# An antibody Fv against the endonuclease RelE

RelE, here from Streptosporangiaceae, is the mRNA-degrading toxin of the RelBE toxin-antitoxin system. The site spans a helical face, neighbouring strands and several loops, with acidic, hydrophobic and strongly basic patches.

Target sequence: MSEYERAPFELVVGAAARRAISDKLPADIAVGAVEFITSALLENPYRVGKELHEPLTGVHSARLMRDWRILYEIHDEQEPREVHILDIRHRADAYQRR

Starting Fv: VH: QVQLVQSGAEVKKPGSSVKVSCKASGGNFRKYDISWVRQAPGQGLEWMGWIDPGDGDTNYAQKFQGRVIITADESSNTAYMELNSLKSEDTAVYYCAKPLPSYYDSSSSSSDDDGDIWGQGTMVTVSS VL: DIVLTQTPLSLPVSLGDQASISCRSSQSLLGSFASSYLHWYLQKPGQSPKLLIYKVSNRFSGVPDRFSGSGSGTDFTLKISRVEAEDLGVYFCSQENYQATLTFGAGTKLELK

Structure prediction before any mutation:
Amino acid sequence: MSEYERAPFELVVGAAARRAISDKLPADIAVGAVEFITSALLENPYRVGKELHEPLTGVHSARLMRDWRILYEIHDEQEPREVHILDIRHRADAYQRR
Amino acid sequence: QVQLVQSGAEVKKPGSSVKVSCKASGGNFRKYDISWVRQAPGQGLEWMGWIDPGDGDTNYAQKFQGRVIITADESSNTAYMELNSLKSEDTAVYYCAKPLPSYYDSSSSSSDDDGDIWGQGTMVTVSS
Amino acid sequence: DIVLTQTPLSLPVSLGDQASISCRSSQSLLGSFASSYLHWYLQKPGQSPKLLIYKVSNRFSGVPDRFSGSGSGTDFTLKISRVEAEDLGVYFCSQENYQATLTFGAGTKLELK
């Protein structure tokens, strides 16, 4: 099946990511996160980030500016395909635990 | 206050490499990116890439991908930019810079320590 | 990739004039976040660039209030209400994308008539 025939990814935003957007992120970073996860990240989640190593195997990380990281999973084996946004963290804390 | 001091001017032959250093003093080296920007004589500014000294991650401008290597040494608070396969058009002043952090907000900060800081520049001349 | 187009490339002035420099971004389609990370620098002869305005309209520390920035979407403007001799030099706009890659405009040289 060619790529253009598949339904686009659907977005699922987890509770930690929702709290970050609503409560924890600086306001302009929260706006940027929403714009990014609903556009470039959702359009091609494999290109905009990278899969992490143990103990976070299966989790992907994309940069938001210099200081923020978006952690997500790609559920490509199902229909509809989904991208699950797990958390949005400052770079200092991004990879410590899930 | 953060200061960035760069290594001295260099004269290179075509085909060789150059490695410019950028030593940071003050501030927390792990907490900010270092960018490299060059300027050919009489020309504008051209971003080459950045490094996150905390995790070693880099991002390079497409034009320099494959020719530039940016590294950092936390123990000496020094970033490096290496450009290989030099040509005459690589003659330029090379700057390192600590850009404003992306969380910087005009209403919340007046500290110059978190500001936009540039090194003094390093002239690299590639002759013949 | 973002392309920033500055106009004019050369701006001759007399001291005391008002000056206006335009920067147009190629990426109007990215939304409000990317356009808000538009900055202005001044580079005086023999010096490193210095930040003047960050995030469209915010004056950096120590920048006189005769400098102002404005704009939205793809169109941005730097204004100097009364040009002084120390304001002469080359002005660059710059913009960051979501991954903090930088693009610079070609520059506008502010010079005496």
């Amino acid at each position: 099946m060619s790529e253009y025939e598949r339904a686009p990814f659907e977005l699922v935003v987890g509770a930690a990511a929702r709290r970050a957007i609503s409560d924890k992120l600086p306001a302009d970073i929260a706006v940027g996160a929403v714009e990014f996860i609903t556009s470039a990240l959702l359009e091609n989640p494999y290109r905009v980030g990278k899969e992490l190593h143990e103990p976070l195997t299966g989790v992907h990380s994309a940069r938001l500016m210099r200081d923020w990281r978006i952690l997500y999973e790609i559920h490509d084996e199902q229909e509809p395909r989904e991208v699950h946004i797990l958390d949005i963290r400052h770079r200092a804390d991004a990879y410590q635990r899930r | 206050q953060v200061q960035l001091v760069q290594s001295g001017a260099e004269v290179k032959k075509p085909g060789s490499s150059v490695k410019v250093s950028c030593k940071a003093s003050g501030g927390n080296f792990r907490k900010y990116d270092i960018s490299w920007v060059r300027q050919a004589p009489g020309q504008g500014l051209e971003w080459m890439g950045w490094i996150d000294p905390g995790d070693g991650d880099t991002n390079y401008a497409q034009k320099f991908q494959g020719r530039v290597i940016i590294t950092a040494d936390e123990s000496s608070n020094t970033a490096y930019m290496e450009l290989n396969s030099l040509k005459s058009e690589d003659t330029a002043v090379y700057y390192c810079a600590k850009p404003l952090p992306s969380y910087y907000d005009s209403s919340s900060s007046s500290s110059d320590d978190d500001g936009d800081i540039w090194g003094q520049g390093t002239m690299v001349t590639v002759s013949s | 990739d973002i392309v920033l187009t500055q106009t004019p490339l050369s701006l001759p002035v007399s001291l005391g004039d008002q000056a206006s420099i335009s920067c147009r971004s190629s990426q109007s389609l990215l939304g409000s976040f990317a356009s808000s990370y538009l900055h202005w620098y001044l580079q005086k002869p023999g010096q490193s660039p210095k930040l003047l305005i960050y995030k469209v309209s915010n004056r950096f520390s120590g920048v006189p209030d005769r400098f102002s920035g404005s704009g939205s979407g793809t169109d941005f403007t730097l204004k100097i209400s009364r040009v002084e001799a120390e304001d002469l030099g080359v002005y660059f706009c710059s913009q960051e994308n979501y991954q903090a890659t930088l693009t610079f405009g070609a520059g506008t040289k502010l010079e005496l008539k």

Structures and outcomes alike come from computational prediction, and none has been confirmed by experiment. Numbering is sequential along each chain rather than by an antibody scheme. Antibody residues are marked VH or VL, and unmarked residues belong to RelE.

In the starting model, VH aspartates pair with Lys50, Arg63, Arg69 and Arg91, while the VL loops cover Met65 and the helix bearing Asp28 and Glu35. Each mutant is built on, and compared with, the current lead, initially the starting Fv.

## VL Leu30→Phe + VL Tyr98→Phe

Predicted binding is reduced. In the lead, VL Leu30 in CDR-L1 only grazes Glu35, whereas VL Tyr98 in CDR-L3 rests against Gly32 and Phe36 and hydrogen-bonds to Glu35 and the Met65 backbone. Phenylalanine lacks the hydroxyl suited to Glu35, a plausible cost, but the mutant yields no reliable pose to check this.

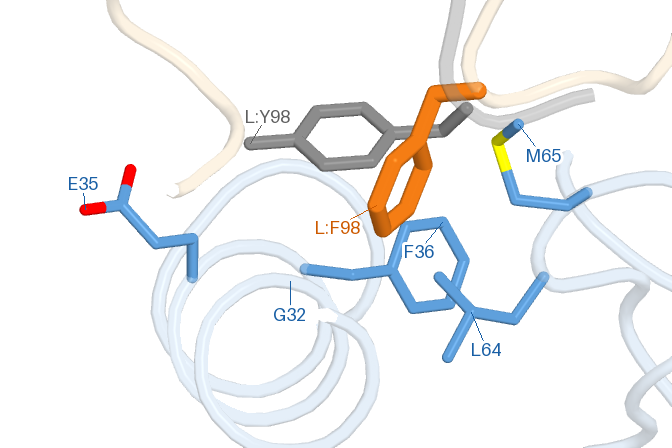
VL Tyr98→Phe near Gly32, Glu35, Phe36 and Met65, with the old side chain gray, the new one orange and target residues blue. Throughout, dashed lines are the polar contacts of just the one model drawn; a bond that most other predictions lack is treated as absent in the text.

## VH Pro99→Gly + VL Asn97→Asp

Predicted affinity is essentially unchanged. Glycine gives up most of the contact between the CDR-H3 proline and Arg66, and VL residue 97 stays marginal to Met65. The salt bridge from VL Glu96 to Arg66 disappears, perhaps offset by new VL Gln99 contacts with Phe36 and the Val48 backbone. The lead stays.

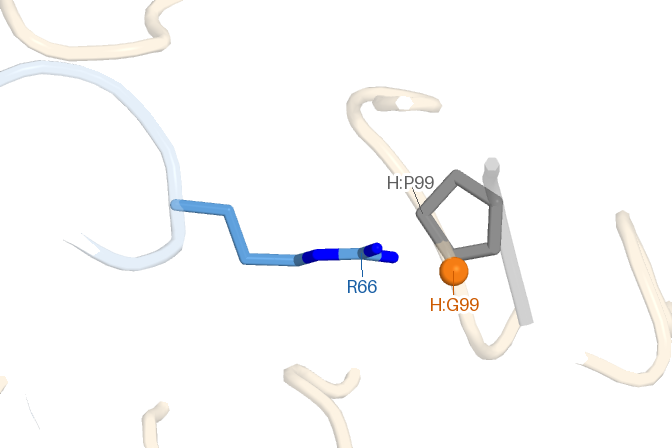
VH Pro99→Gly beside Arg66.

## VH Asp55→Ser + VL Tyr37→Phe

The mutant is predicted to bind about as well as the lead and is not kept. VH Asp55 in CDR-H2 has only a faint contact with Tyr95 to lose. VL Phe37 cannot hydrogen-bond to Asp28 as the tyrosine does, but it stays against Met65 and reaches Ile29, suggesting that nonpolar contact can suffice here.

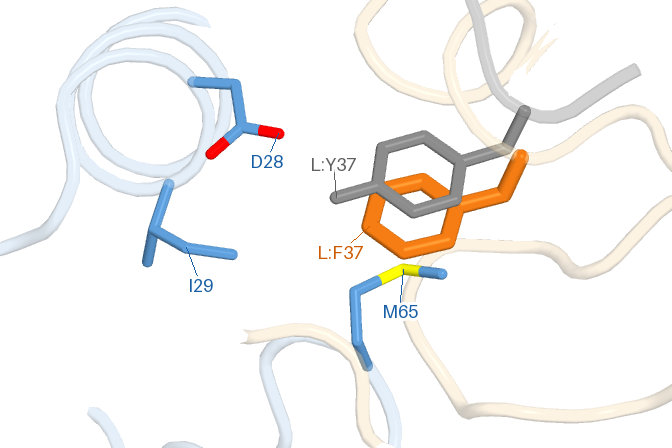
VL Tyr37→Phe with Asp28, Ile29 and Met65.

## VL Gly31→Ser + VL Ala34→Ile

Predicted affinity is higher, and this mutant becomes the current lead. In CDR-L1, VL Ser31 hydrogen-bonds to Glu35, which glycine only skims. VL Ile34 brings a larger hydrophobic group to the edge of Met65, where alanine has no stable contact. Either change could account for the gain.

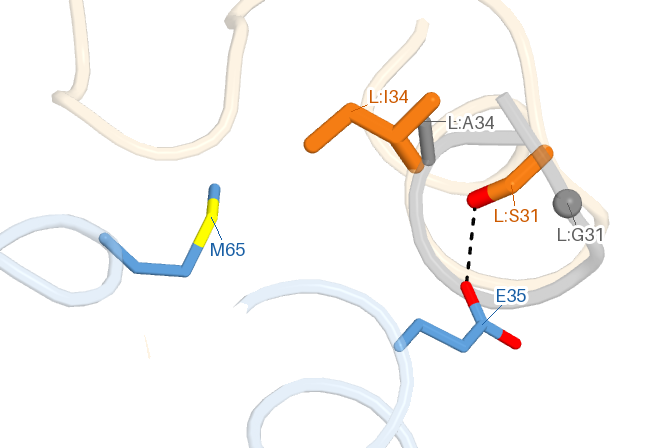
VL Gly31→Ser + VL Ala34→Ile beside Glu35 and Met65.

## VH Tyr103→Gly

Predicted binding is unchanged, and the lead stands. Removing this CDR-H3 ring ends its contact with Asp67. Meanwhile, the backbones of VH Lys31 and VH Tyr32 engage Arg91, and VH Asp33 trades a salt bridge with Arg91 for one with Arg66. The ring appears dispensable.

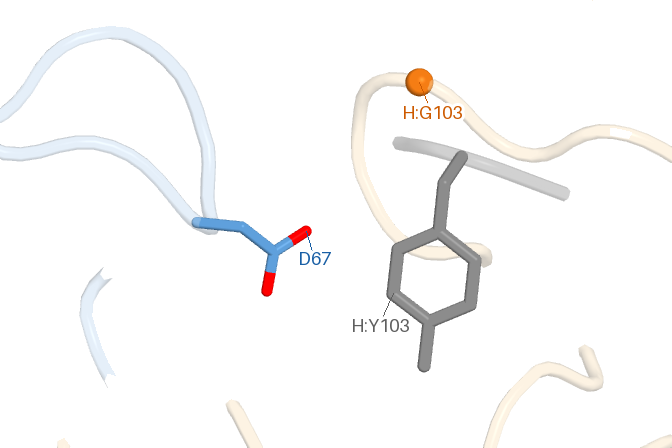
VH Tyr103→Gly beside Asp67.

## VH Trp50→Arg + VL Ile34→Tyr

This mutant is predicted to bind worse. The CDR-H2 tryptophan lies against Arg63, whereas arginine puts a positive charge near both Arg63 and Arg69, and VH Asp33 loses its salt bridge to Arg63. VL Tyr34 contacts Met65 and the Gly32 backbone, but VL Tyr98 loses its bond to Glu35. Charge repulsion is a likely cause, though either substitution may contribute.

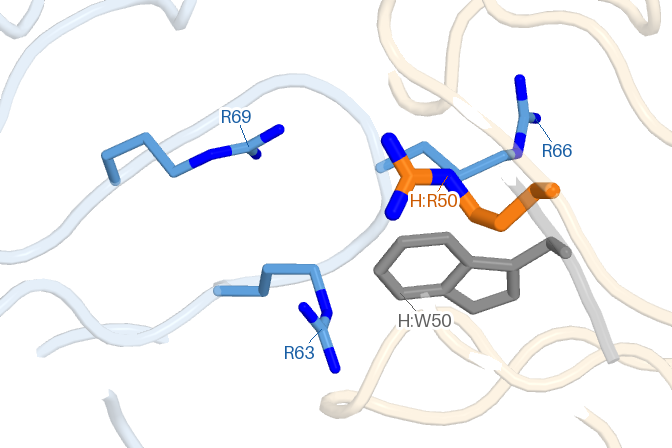
VH Trp50→Arg among Arg63, Arg66 and Arg69.

## VL Ser31→Gly + VL Tyr98→Leu

Predicted affinity is far lower, and the model cannot place the mutant with confidence. The pair removes both side chains' capacity to hydrogen-bond to Glu35. Leucine is also probably a poor replacement for the flat ring that lies along Gly32, Phe36 and Leu64 in the lead.

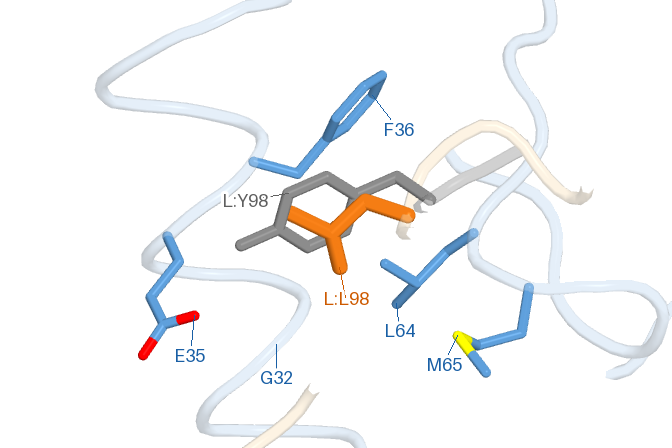
VL Tyr98→Leu with Gly32, Glu35, Phe36, Leu64 and Met65.

## VH Pro101→Ala + VH Gly115→Phe

Predicted binding is improved, and both CDR-H3 substitutions pass into the current lead. VH residue 101 remains at the fringe of Arg66 and Asp67, VH residue 115 has no lasting target contact in either form, and VH Asp33 loses some packing against Arg66. These contacts do not explain the gain, which might reflect altered loop conformation.

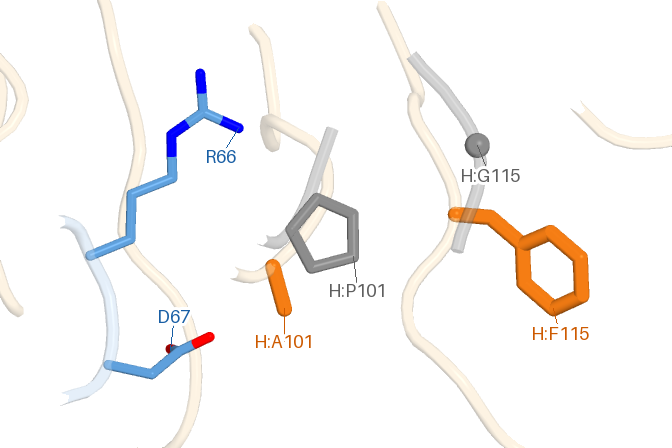
VH Pro101→Ala + VH Gly115→Phe, shown with Arg66 and Asp67.

## VL Ser31→Gly

The single reversion is predicted to bind better and becomes the current lead. The serine's hydrogen bond to Glu35 goes, but the backbones of VL Ser32 and VL Phe33 now bond to that residue, and VH Tyr103 meets Trp68. Glycine may let CDR-L1 turn its main chain toward the carboxylate. In hindsight, VL Ala34→Ile probably supplies the gain of its pair, and VL Tyr98→Leu the loss of its own.

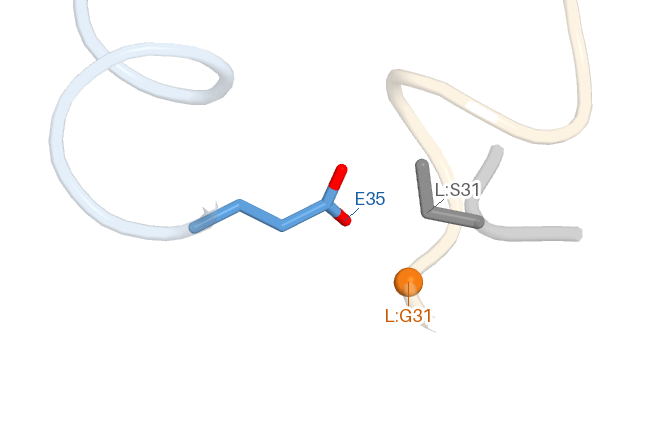
VL Ser31→Gly beside Glu35.

## VL Asn97→Leu

Predicted affinity stays about level, so the lead is retained. Like asparagine and aspartate, leucine at this CDR-L3 position hardly reaches Met65. Small gains and losses elsewhere seem to cancel, and the extra hydrophobicity finds no evident partner.

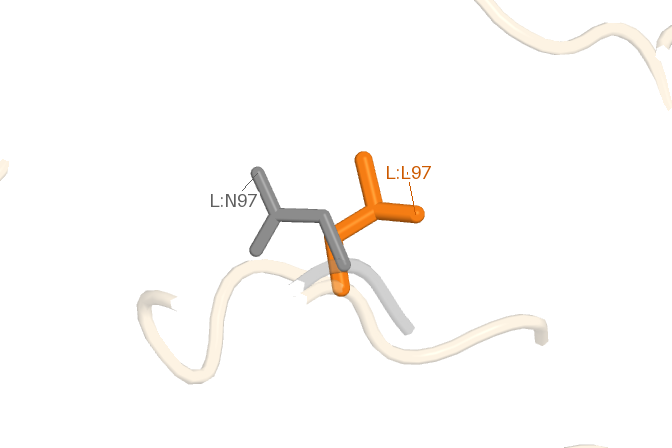
VL Asn97→Leu, with no target residue close enough to draw.

## VH Tyr103→Arg + VL Ser32→Leu

Predicted binding is sharply reduced. The tyrosine's packing against Ile29, Asp67 and Trp68 gives way to glancing arginine contacts with Pro26 and Trp68. In CDR-L1, VL Leu32 loses the backbone hydrogen bond to Glu35. Since glycine is tolerated at VH position 103 in an earlier lead, the added charge or the disturbed CDR-L1 is a likelier cause than loss of the ring.

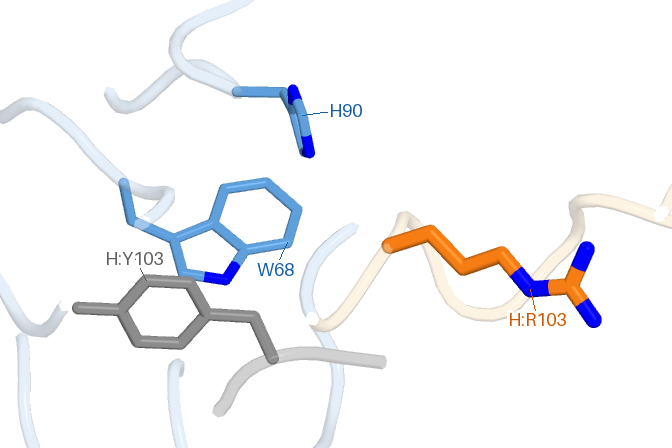
VH Tyr103→Arg near Trp68 and His90, with the old binder laid onto the new pose.

## VH Ser107→Gly + VL Ala100→Leu

The mutant is predicted to bind much worse. VH residue 107 makes no steady contact before or after. VL Ala100 in CDR-L3 fits against Met65 and Arg66, while leucine contacts Arg63 and Met65 instead. Two backbone hydrogen bonds vanish, from VH Leu100 to Arg66 and from VL Tyr98 to Met65, suggesting that the extra bulk pries this target loop away.

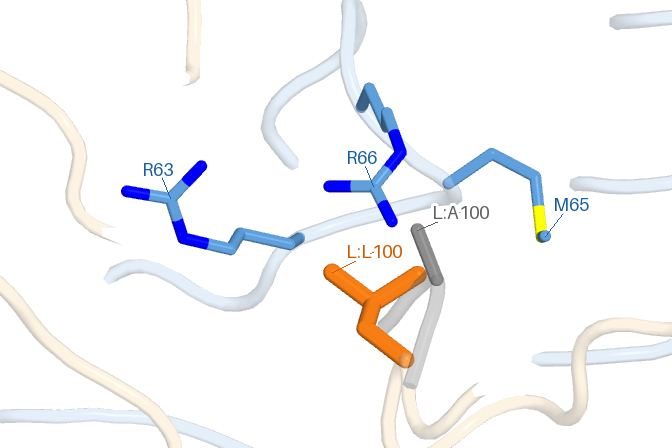
VL Ala100→Leu with Arg63, Met65 and Arg66.

## VH Ser107→Lys + VL Leu30→Ala

No clear change in predicted affinity results, and the lead is kept. Neither the CDR-H3 nor the CDR-L1 position engages RelE consistently, with old or new side chain. This tolerance hints that their partner substitutions explain the earlier losses involving these positions.

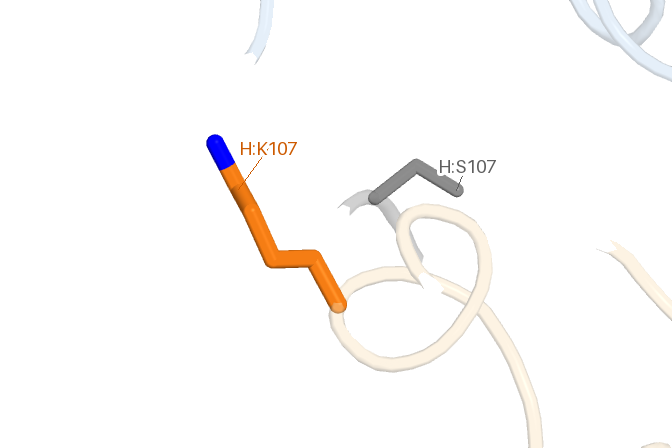
VH Ser107→Lys, with the old binder laid onto the new pose and no target residue close enough to draw.

## VH Asp52→Ser + VL Tyr98→Thr

Predicted affinity is much lower, and no dependable pose emerges. In the lead, VH Asp52 in CDR-H2 forms salt bridges with Arg69 and Arg91, which neutral serine cannot reproduce. Threonine has a hydroxyl but is probably too short to span Glu35, Phe36 and Ala40 as VL Tyr98 does. The two costs cannot be separated.

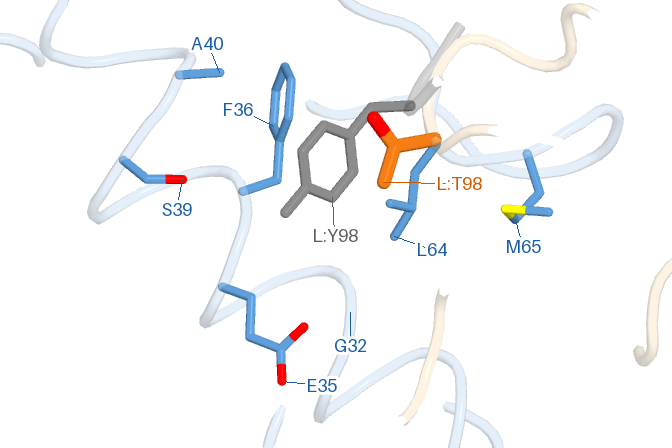
VL Tyr98→Thr with Glu35, Phe36, Ala40 and Met65 among its neighbours.

## VH Tyr103→His + VL Asn97→Asp

Predicted binding is much the same, and the lead remains. Histidine keeps none of the tyrosine's contacts with Ile29, Asp67 and Trp68, while VL Asp97 stays peripheral to Met65. As with glycine, the packing of VH Tyr103 appears to contribute little.

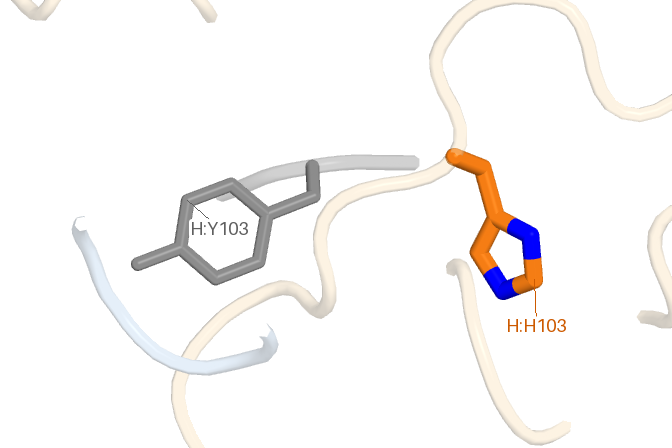
VH Tyr103→His, with the old binder laid onto the new pose and no target residue close enough to draw.

## VH Leu100→Phe + VL Phe33→Leu

This pair is predicted to bind far worse, and its placement on RelE is uncertain. In the lead, VL Phe33 covers Asp28, Gly32 and Met65 and bonds to Glu35 through its backbone, while the VH Leu100 backbone bonds to Arg66. Leucine may cover the helix less well, or the new ring may displace CDR-H3.

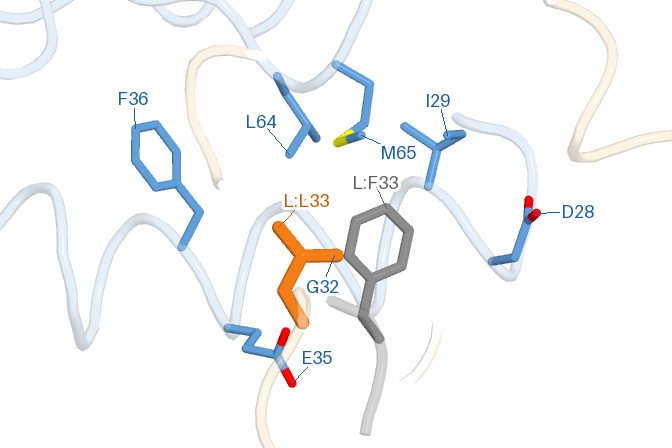
VL Phe33→Leu near Asp28, Gly32, Glu35 and Met65, with the mutant laid onto the earlier design's pose.

## The final design

The best design carries VL Ala34→Ile + VH Pro101→Ala + VH Gly115→Phe. Its predicted affinity is far higher than that of the starting Fv, and its modelled interface is moderately confident.

Final Fv: VH: QVQLVQSGAEVKKPGSSVKVSCKASGGNFRKYDISWVRQAPGQGLEWMGWIDPGDGDTNYAQKFQGRVIITADESSNTAYMELNSLKSEDTAVYYCAKPLASYYDSSSSSSDDDFDIWGQGTMVTVSS VL: DIVLTQTPLSLPVSLGDQASISCRSSQSLLGSFISSYLHWYLQKPGQSPKLLIYKVSNRFSGVPDRFSGSGSGTDFTLKISRVEAEDLGVYFCSQENYQATLTFGAGTKLELK

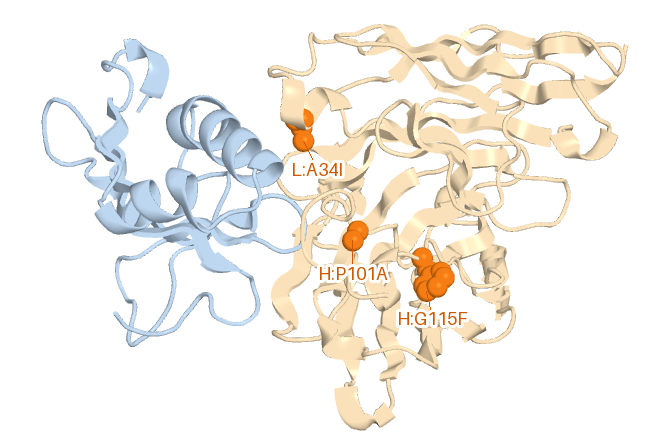
The final complex, with RelE pale blue, the Fv pale orange and side chains that differ from the start as orange spheres.

## What RelE asks of a binder

On the helix and Met65, the predictions favor aromatic rings at VL Tyr98 and VL Phe33, with hydrophobic VL Ile34 alongside. Every mutant replacing either ring fares worse, although each carries another substitution. Glu35 is best served by VL Tyr98 and the CDR-L1 backbone, with glycine preferred to serine at VL position 31.

The basic patch appears to want carboxylates at VH Asp33, VH Asp52, VH Asp57 and VL Glu96, and the neutral ring of VH Trp50 against Arg63. Small VL Ala100 seems to leave room for backbone bonds to Met65 and Arg66. VH Ala101 and VH Phe115 are favored together, for reasons the contacts leave open, while VL positions 30 and 97 and VH position 107 tolerate change.

The predictions argue against positive charge facing the arginines, added bulk at VL position 100, and substitutions that disturb the backbone hydrogen bonds to Glu35, Met65 and Arg66.